The starting design was a nanobody set against a DUF721 domain-containing protein, with its CDR2 and CDR3 loops covering two helical stretches of the target and an adjoining loop. Structures and outcomes alike were computed predictions, with nothing measured in a laboratory.

Target: MTSALDGVLARVEPKTPLARLQRVWPGVVGPVLTPHATPTAMSGDGVVTVTCDAAVWAQEMDLLAYELIDRLNAELGPGTVRELRCRATDSAAWARQRRPRRKTERK

Starting nanobody: EVQLVESGGGLVQAGGFLRLSCELRGSVTRPGMTAWFRQAPGKEREFVAGMLPAGIALEFVKGRFTISRDNAKSTVYLQMSSLKPEDTAIYFCAREKTAYYSPEPEDFGYWGRGTQVTVSS

Predicted structure:
């Protein structure tokens, strides 16, 4: 029985860089953006993938990106986040980008 | 250096319509939300609607007030419909100094003088 260690391991402290970022994210981006923009991946060199529920939310994030990086690094330490890559989960736009024909052959 | 100039307020009968305008004058150096707030006598300022830089509209008076923008004129509009006496207030245009996209009045650094809207029964 590992009761004491189980209690320690059940702490909610984030253990990965992405988990640390996700914990501070709502306070940094605020209540308007939080429901529409989720950090879903983070590279070792500080590139964060932000998944947005629509392209226009990704555009709002892109316009705010420098301000957000500064706020995130104030919470996480200097140089932690280098770039936010904002992308939308728009399946229609994704499907159109995968079309095999060149534009000059469309009629 | 940013100035906000409201216009379009006035007296209107219940059920009526008004269109408020907010012209942003001066150098806009940072992206930020431009918003409408209102303040009735004895009450605190409350968020009515906001326009985010890429064009998302936040509209808190559901179904009756719509925010829009004309970038060529640096102007944000509040279309008010089905007006009620309870909508009587001074309407203020406000702009964030530093973008946070917050509906809280303390997060706005630039404010217009306000325009009075009075809705009679």
């Amino acid at each position: 029985m590992t009761s004491a260690l189980d209690g320690v391991l059940a702490r909610v402290e984030p253990k990965t860089p992405l988990a640390r970022l996700q914990r501070v994210w709502p306070g940094v981006v605020g209540p308007v953006l939080t429901p529409h923009a989720t950090p879903t991946a983070m590279s070792g060199d500080g590139v964060v993938t932000v998944t947005c529920d629509a392209a226009v939310w990704a555009q709002e994030m892109d316009l705010l990106a420098y301000e957000l990086i500064d706020r995130l690094n104030a919470e996480l330490g200097p140089g932690t986040v280098r770039e936010l890559r904002c992308r939308a989960t728009d399946s229609a736009a994704w499907a159109r980008q995968r079309r095999p024909r060149r534009k000059t052959e469309r009629k | 250096e940013v100035q906000l100039v409201e216009s379009g307020g006035g007296l209107v009968q219940a059920g009526g319509f008004l269109r408020l305008s907010c012209e942003l004058r001066g150098s806009v150096t940072r992206p930020g939300m431009t918003a409408w707030f209102r303040q009735a006598p004895g009450k605190e300022r409350e968020f009515v609607a906001g326009m985010l830089p890429a064009g998302i509209a936040l509209e808190f008076v559901k179904g009756r007030f719509t925010i829009s923008r004309d970038n060529a004129k640096s102007t944000v509009y509040l279309q008010m419909s089905s007006l009620k006496p309870e909508d009587t207030a001074i309407y203020f245009c406000a702009r964030e100094k530093t973008a946070y996209y917050s509906p809280e009045p303390e997060d706005f650094g630039y404010w217009g003088r306000g325009t009075q809207v009075t809705v009679s029964s």

Residues are numbered sequentially along each chain, not by an antibody scheme. In CDR2, L52, A54 and I56 lay against the target helix spanning V56 to E60, and L58 met target V32. In CDR3, Y100 rested on target G30 and R71, while Y101 sat among target L33, E60 and L64. From CDR1, R30 formed a salt bridge with target E67.

## Mutant 1: G32R

G32, in CDR1, had no steady contact with the target. G32R was predicted to be harmless but no improvement, and was set aside. The arginine formed a salt bridge with target E67, but hydrogen bonds from binder I56 and Y101 to target E60 disappeared, perhaps cancelling the gain.

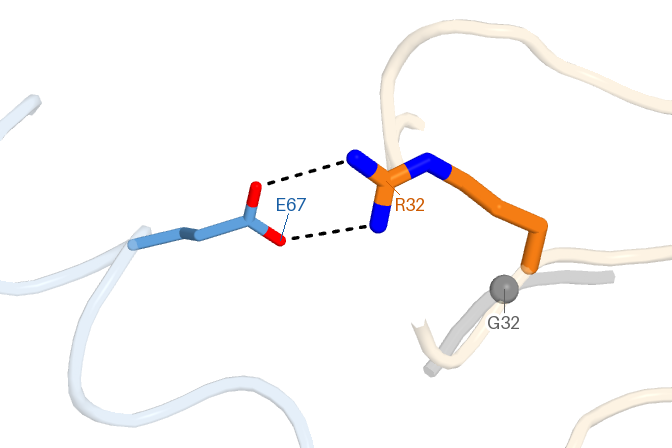
G32R beside target E67, with the old side chain in gray, the new one in orange and target residues in blue. Only one of the repeated predictions is pictured each time, with dashes for its possible hydrogen bonds; some don't hold up in repeat predictions, and the text doesn't count them.

## Mutant 2: L58S

L58S replaced the CDR2 leucine that leaned on target V32. The change was computed to be strongly unfavorable. Serine hardly reached the valine, and binder Y101 no longer packed against target E60. A short, polar side chain probably left this hydrophobic spot poorly covered.

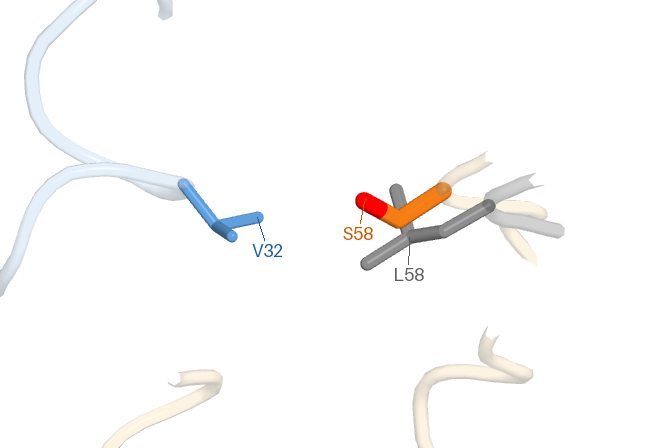
L58S next to target V32.

## Mutant 3: Y101H

Y101H altered the CDR3 tyrosine that lay against target L33, E60 and L64 and hydrogen-bonded to the E60 backbone. This mutant was expected to be a stronger binder and became the current lead.

Histidine kept the contacts with L33 and L64, hydrogen-bonded to E60, and added both packing and a backbone-to-backbone hydrogen bond with target V32. Binder P31 and A99 now met target L64, and P53 met E60, although G55 and I56 lost their hold on that glutamate. The smaller ring may have let CDR3 settle closer to the target loop.

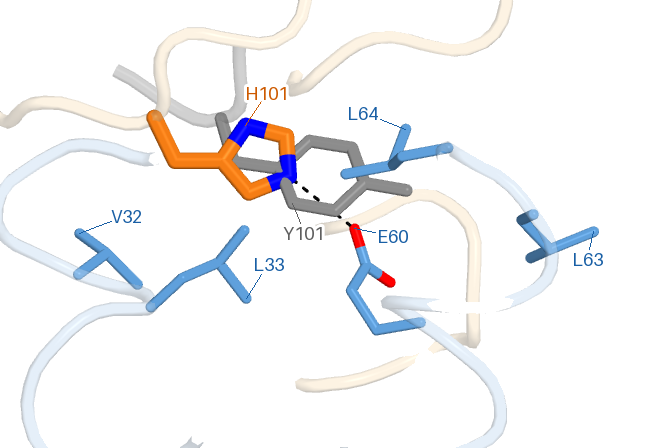
Y101H among target V32, L33, E60, L63 and L64.

## Mutant 4: Y100D

In the current lead, Y100 of CDR3 spread across target G27 to P31 and touched R71. Y100D was predicted to be very harmful. Aspartate made a salt bridge with R71 but gave up the packing, suggesting that a charge pair could not replace the ring's broad contact.

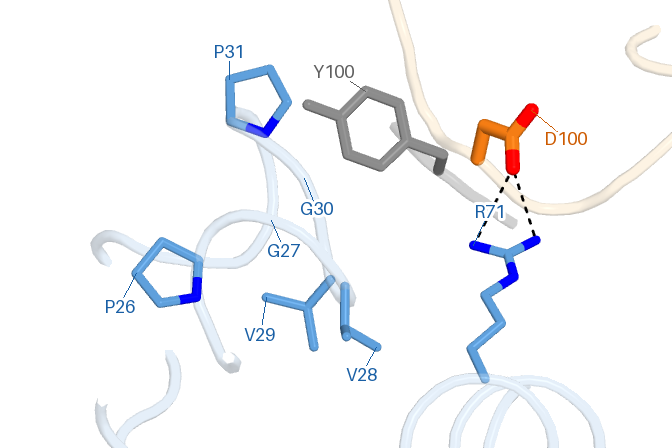
Y100D with target P26 to P31 and R71.

## Mutant 5: Y100I

Y100I put a branched aliphatic residue in place of the same tyrosine over target G27 to P31 and R71. The edit was computed to be unfavorable. Isoleucine only grazed the patch, and binder A99 lost a backbone hydrogen bond to target E67. Hydrophobicity without the ring's shape appeared insufficient.

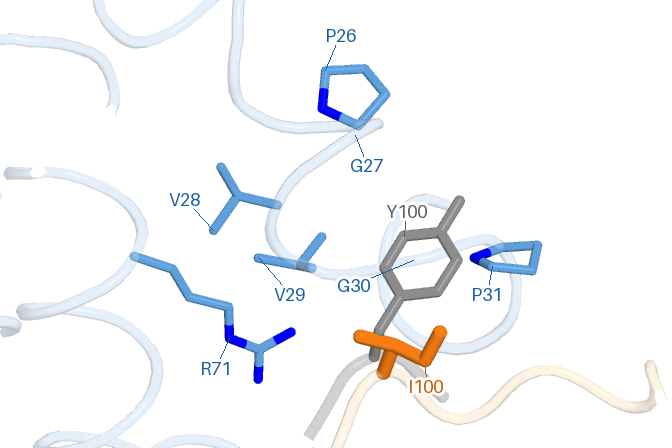
Y100I with target P26 to P31 and R71.

## Mutant 6: G32R

G32R was now made alongside H101, where the glycine still had no steady target contact. It was predicted to be helpful, and the design carrying Y101H + G32R became the current lead.

Arginine again paired with target E67, while binder A99 lost a backbone hydrogen bond to target R71. The E60 hydrogen bonds sacrificed in mutant 1 had already been lost or replaced with Y101H, which may explain why the same salt bridge now brought a net gain.

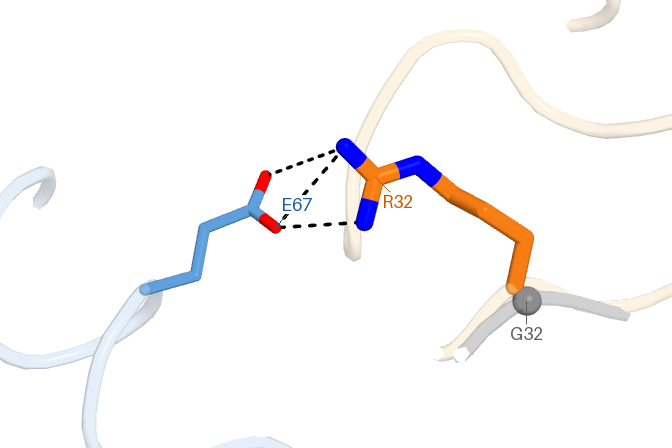
G32R beside target E67, in the design carrying H101.

## Mutant 7: T34M

T34M changed a CDR1 threonine with no lasting target contact. Its effect was computed to be neutral, and the edit was not kept. Methionine also stayed clear of the target, so the position seemed to lie outside the interface.

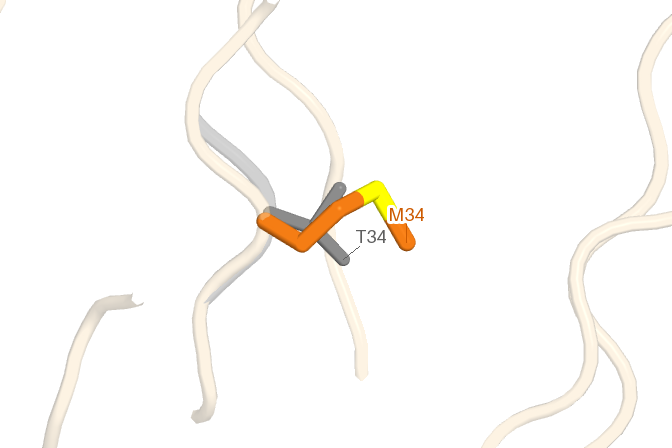
T34M, with no target residue close enough to be shown.

## Mutant 8: R30T

R30T removed a CDR1 arginine that, in the current lead, no longer touched the target steadily. The swap was predicted to be harmless, though without benefit, and was not adopted. Threonine merely brushed target E67. With binder R32 serving that glutamate, R30 was probably dispensable.

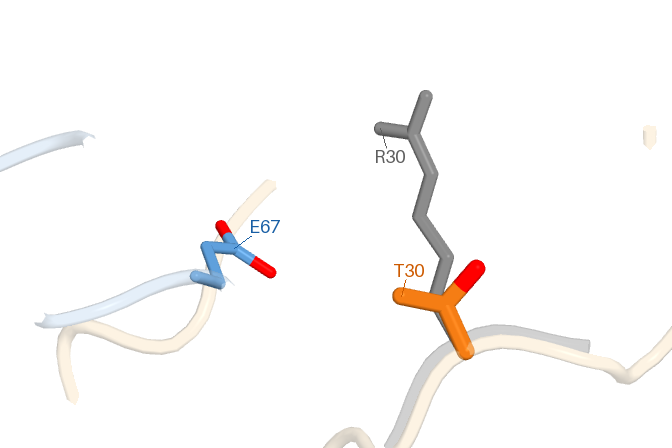
R30T near target E67.

## Mutant 9: T98D

T98, in CDR3, made only glancing contact with target E67 and R71. With T98D, the nanobody was expected to be neither a stronger nor a weaker binder, so the current lead stood. Aspartate formed a salt bridge with R71 but also sat near the negative E67, and attraction and repulsion plausibly offset each other.

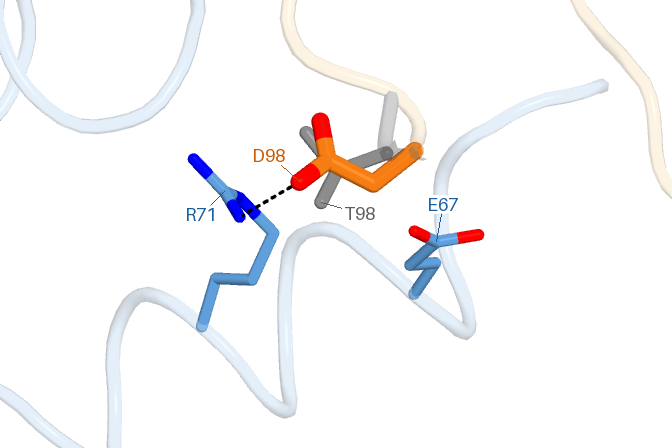
T98D with target E67 and R71.

## Mutant 10: L52F

L52F enlarged the CDR2 leucine resting on target W57 and E60. The result was computed to be highly unfavorable. Phenylalanine kept both contacts and reached target V32, but binder H101 lost its packing and backbone hydrogen bond with that valine. The ring seemed to crowd out a more valuable interaction.

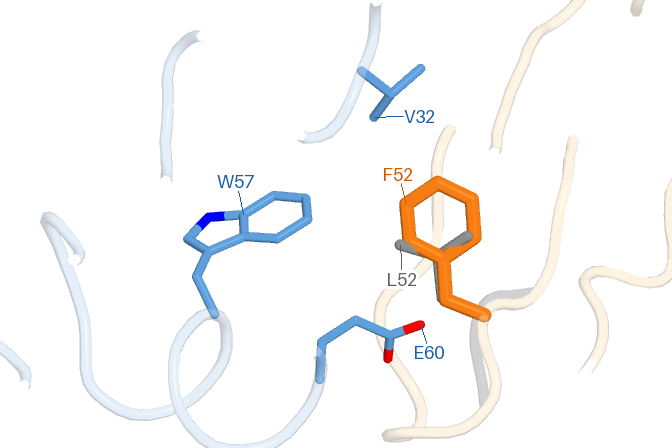
L52F among target V32, W57 and E60.

## Mutant 11: A54H

A54, in CDR2, sat against target Q59 and E60, its backbone hydrogen-bonded to E60. A54H was expected to give a much weaker binder. Histidine nevertheless preserved those contacts and added a hydrogen bond to Q59, while binder P31 gained target L63. The contacts did not explain the loss, although the site may have little room for bulk.

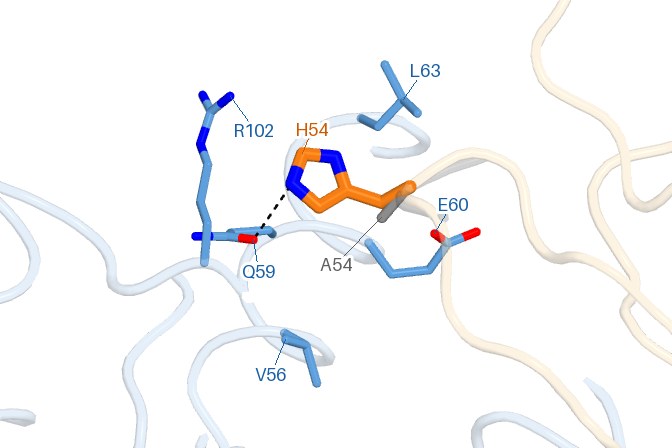
A54H with target V56, Q59, E60, L63 and R102.

## Mutant 12: P31M

P31M replaced the CDR1 proline that touched target L64. It was predicted to be harmless, offered no advantage and was left behind. Methionine lay against target L63 instead, apparently trading one leucine contact for a comparable one.

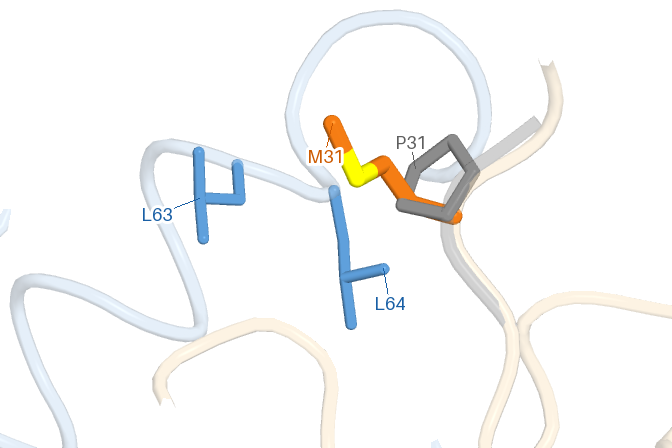
P31M beside target L63 and L64.

## Mutant 13: L58G

L58G removed the side chain through which this CDR2 position met target V32. The edit was predicted to be severely harmful. Glycine made no steady contact, and CDR3 loosened too: H101 lost its backbone hydrogen bond to target V32, Y100 left G27, and A99 stopped packing against E67. Together with the serine result, this suggested that covering V32 helped seat the wider interface.

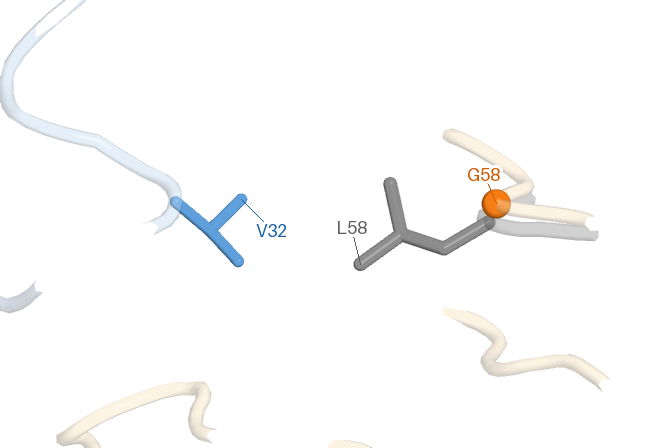
L58G next to target V32.

## Mutant 14: I56L

I56L exchanged the CDR2 isoleucine lying on target V56 and W57 for its isomer. The mutant was expected to be a weaker binder. Leucine touched the same residues, so the contacts gave no clear reason. Isoleucine's branching close to the backbone may simply have fitted better.

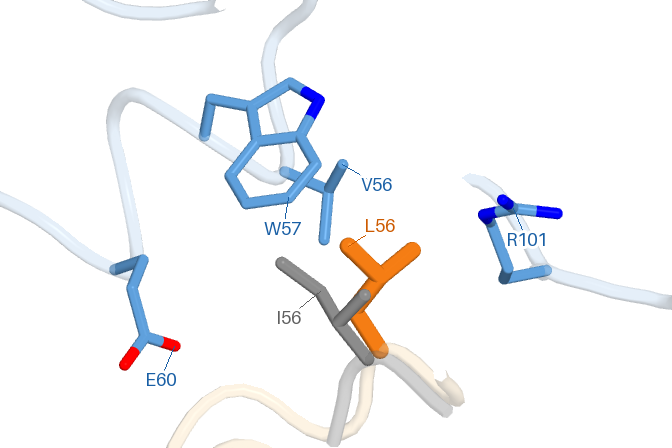
I56L with target V56, W57, E60 and R101.

## Mutant 15: Y100M

Y100M placed a flexible chain where the tyrosine covered target G27 to P31. This was computed to be markedly unfavorable. Methionine packed only against G30, and binder H101 lost its backbone hydrogen bond to target V32. A narrow chain probably could not cover this glycine-rich stretch as a flat ring did.

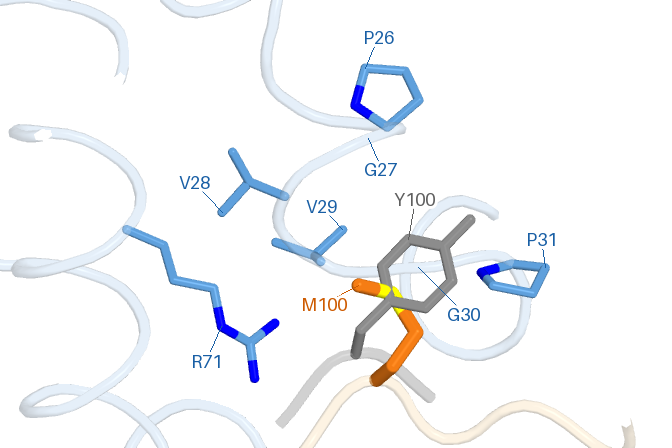
Y100M with target P26 to P31 and R71.

## Mutant 16: Y100K

Y100K substituted a positively charged residue for the tyrosine on target G27 to P31. A far weaker binder was expected from this change. Lysine only skimmed the surface, binder A99 ceased packing against target E67, and the backbone bond between binder H101 and target V32 again vanished. As with the other replacements here, lost ring packing was the likely cause.

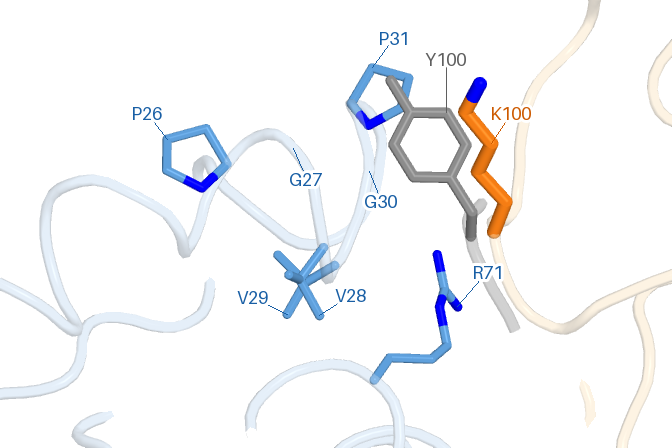
Y100K with target P26 to P31 and R71.

## Mutant 17: A54R

A54R lengthened the small CDR2 residue nestled against target Q59 and E60. The edit was predicted to be harmful. Arginine retained alanine's contacts and reached target L63, as did binder P31 and P53, but formed no salt bridge with E60. Added contacts again failed to account for the outcome, and both substitutions pointed to a preference for a small residue.

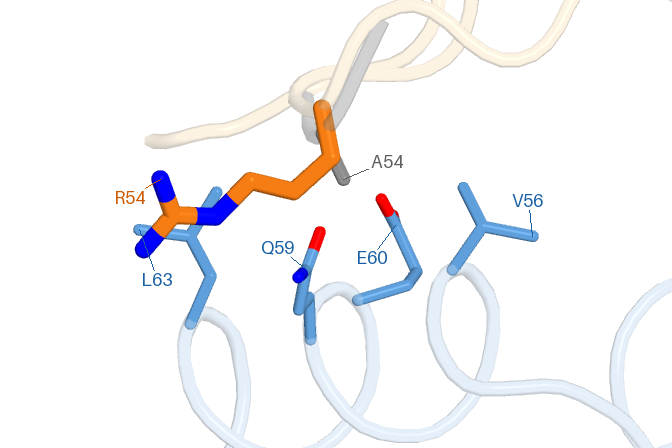
A54R with target V56, Q59, E60 and L63.

## What the target wanted

The best design overall was mutant 6, carrying Y101H + G32R. Its interface was modelled with confidence, and it was expected to be a much stronger binder than the starting nanobody.

Final nanobody: EVQLVESGGGLVQAGGFLRLSCELRGSVTRPRMTAWFRQAPGKEREFVAGMLPAGIALEFVKGRFTISRDNAKSTVYLQMSSLKPEDTAIYFCAREKTAYHSPEPEDFGYWGRGTQVTVSS

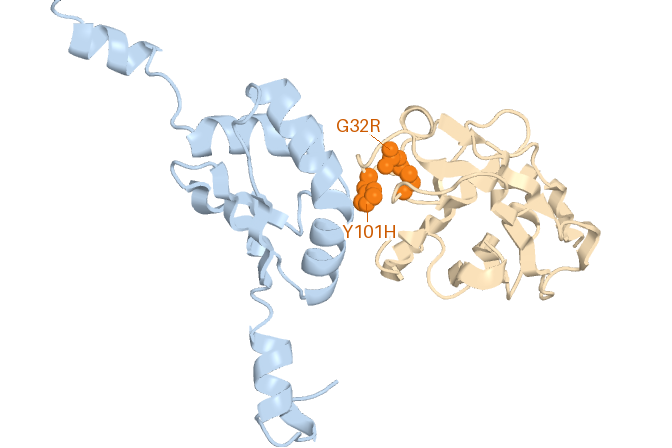
The final complex, with the target in pale blue, the binder in pale orange and the changed side chains, R32 and H101, as orange spheres.

In CDR3, the predictions favored tyrosine at 100, spread over target G27 to P31, and the compact, polar ring of histidine at 101, which hydrogen-bonded to target E60 while its backbone paired with target V29 and V32. With that histidine present, they also favored a positive arginine at binder position 32, opposite target E67.

In CDR2, they favored closely fitted nonpolar side chains: leucine at 52 against target W57 and E60, small alanine at 54 against Q59 and E60, isoleucine at 56 on V56 and W57, and leucine at 58 over V32. Binder positions 30, 31, 34 and 98 each tolerated the one substitution tried, without gain.

The predictions argued against removing the aromatic ring at 100, shrinking 58, enlarging 52 or 54, or moving the branch at 56. They favored new contacts only where the existing fit survived, especially around the target loop bearing V32.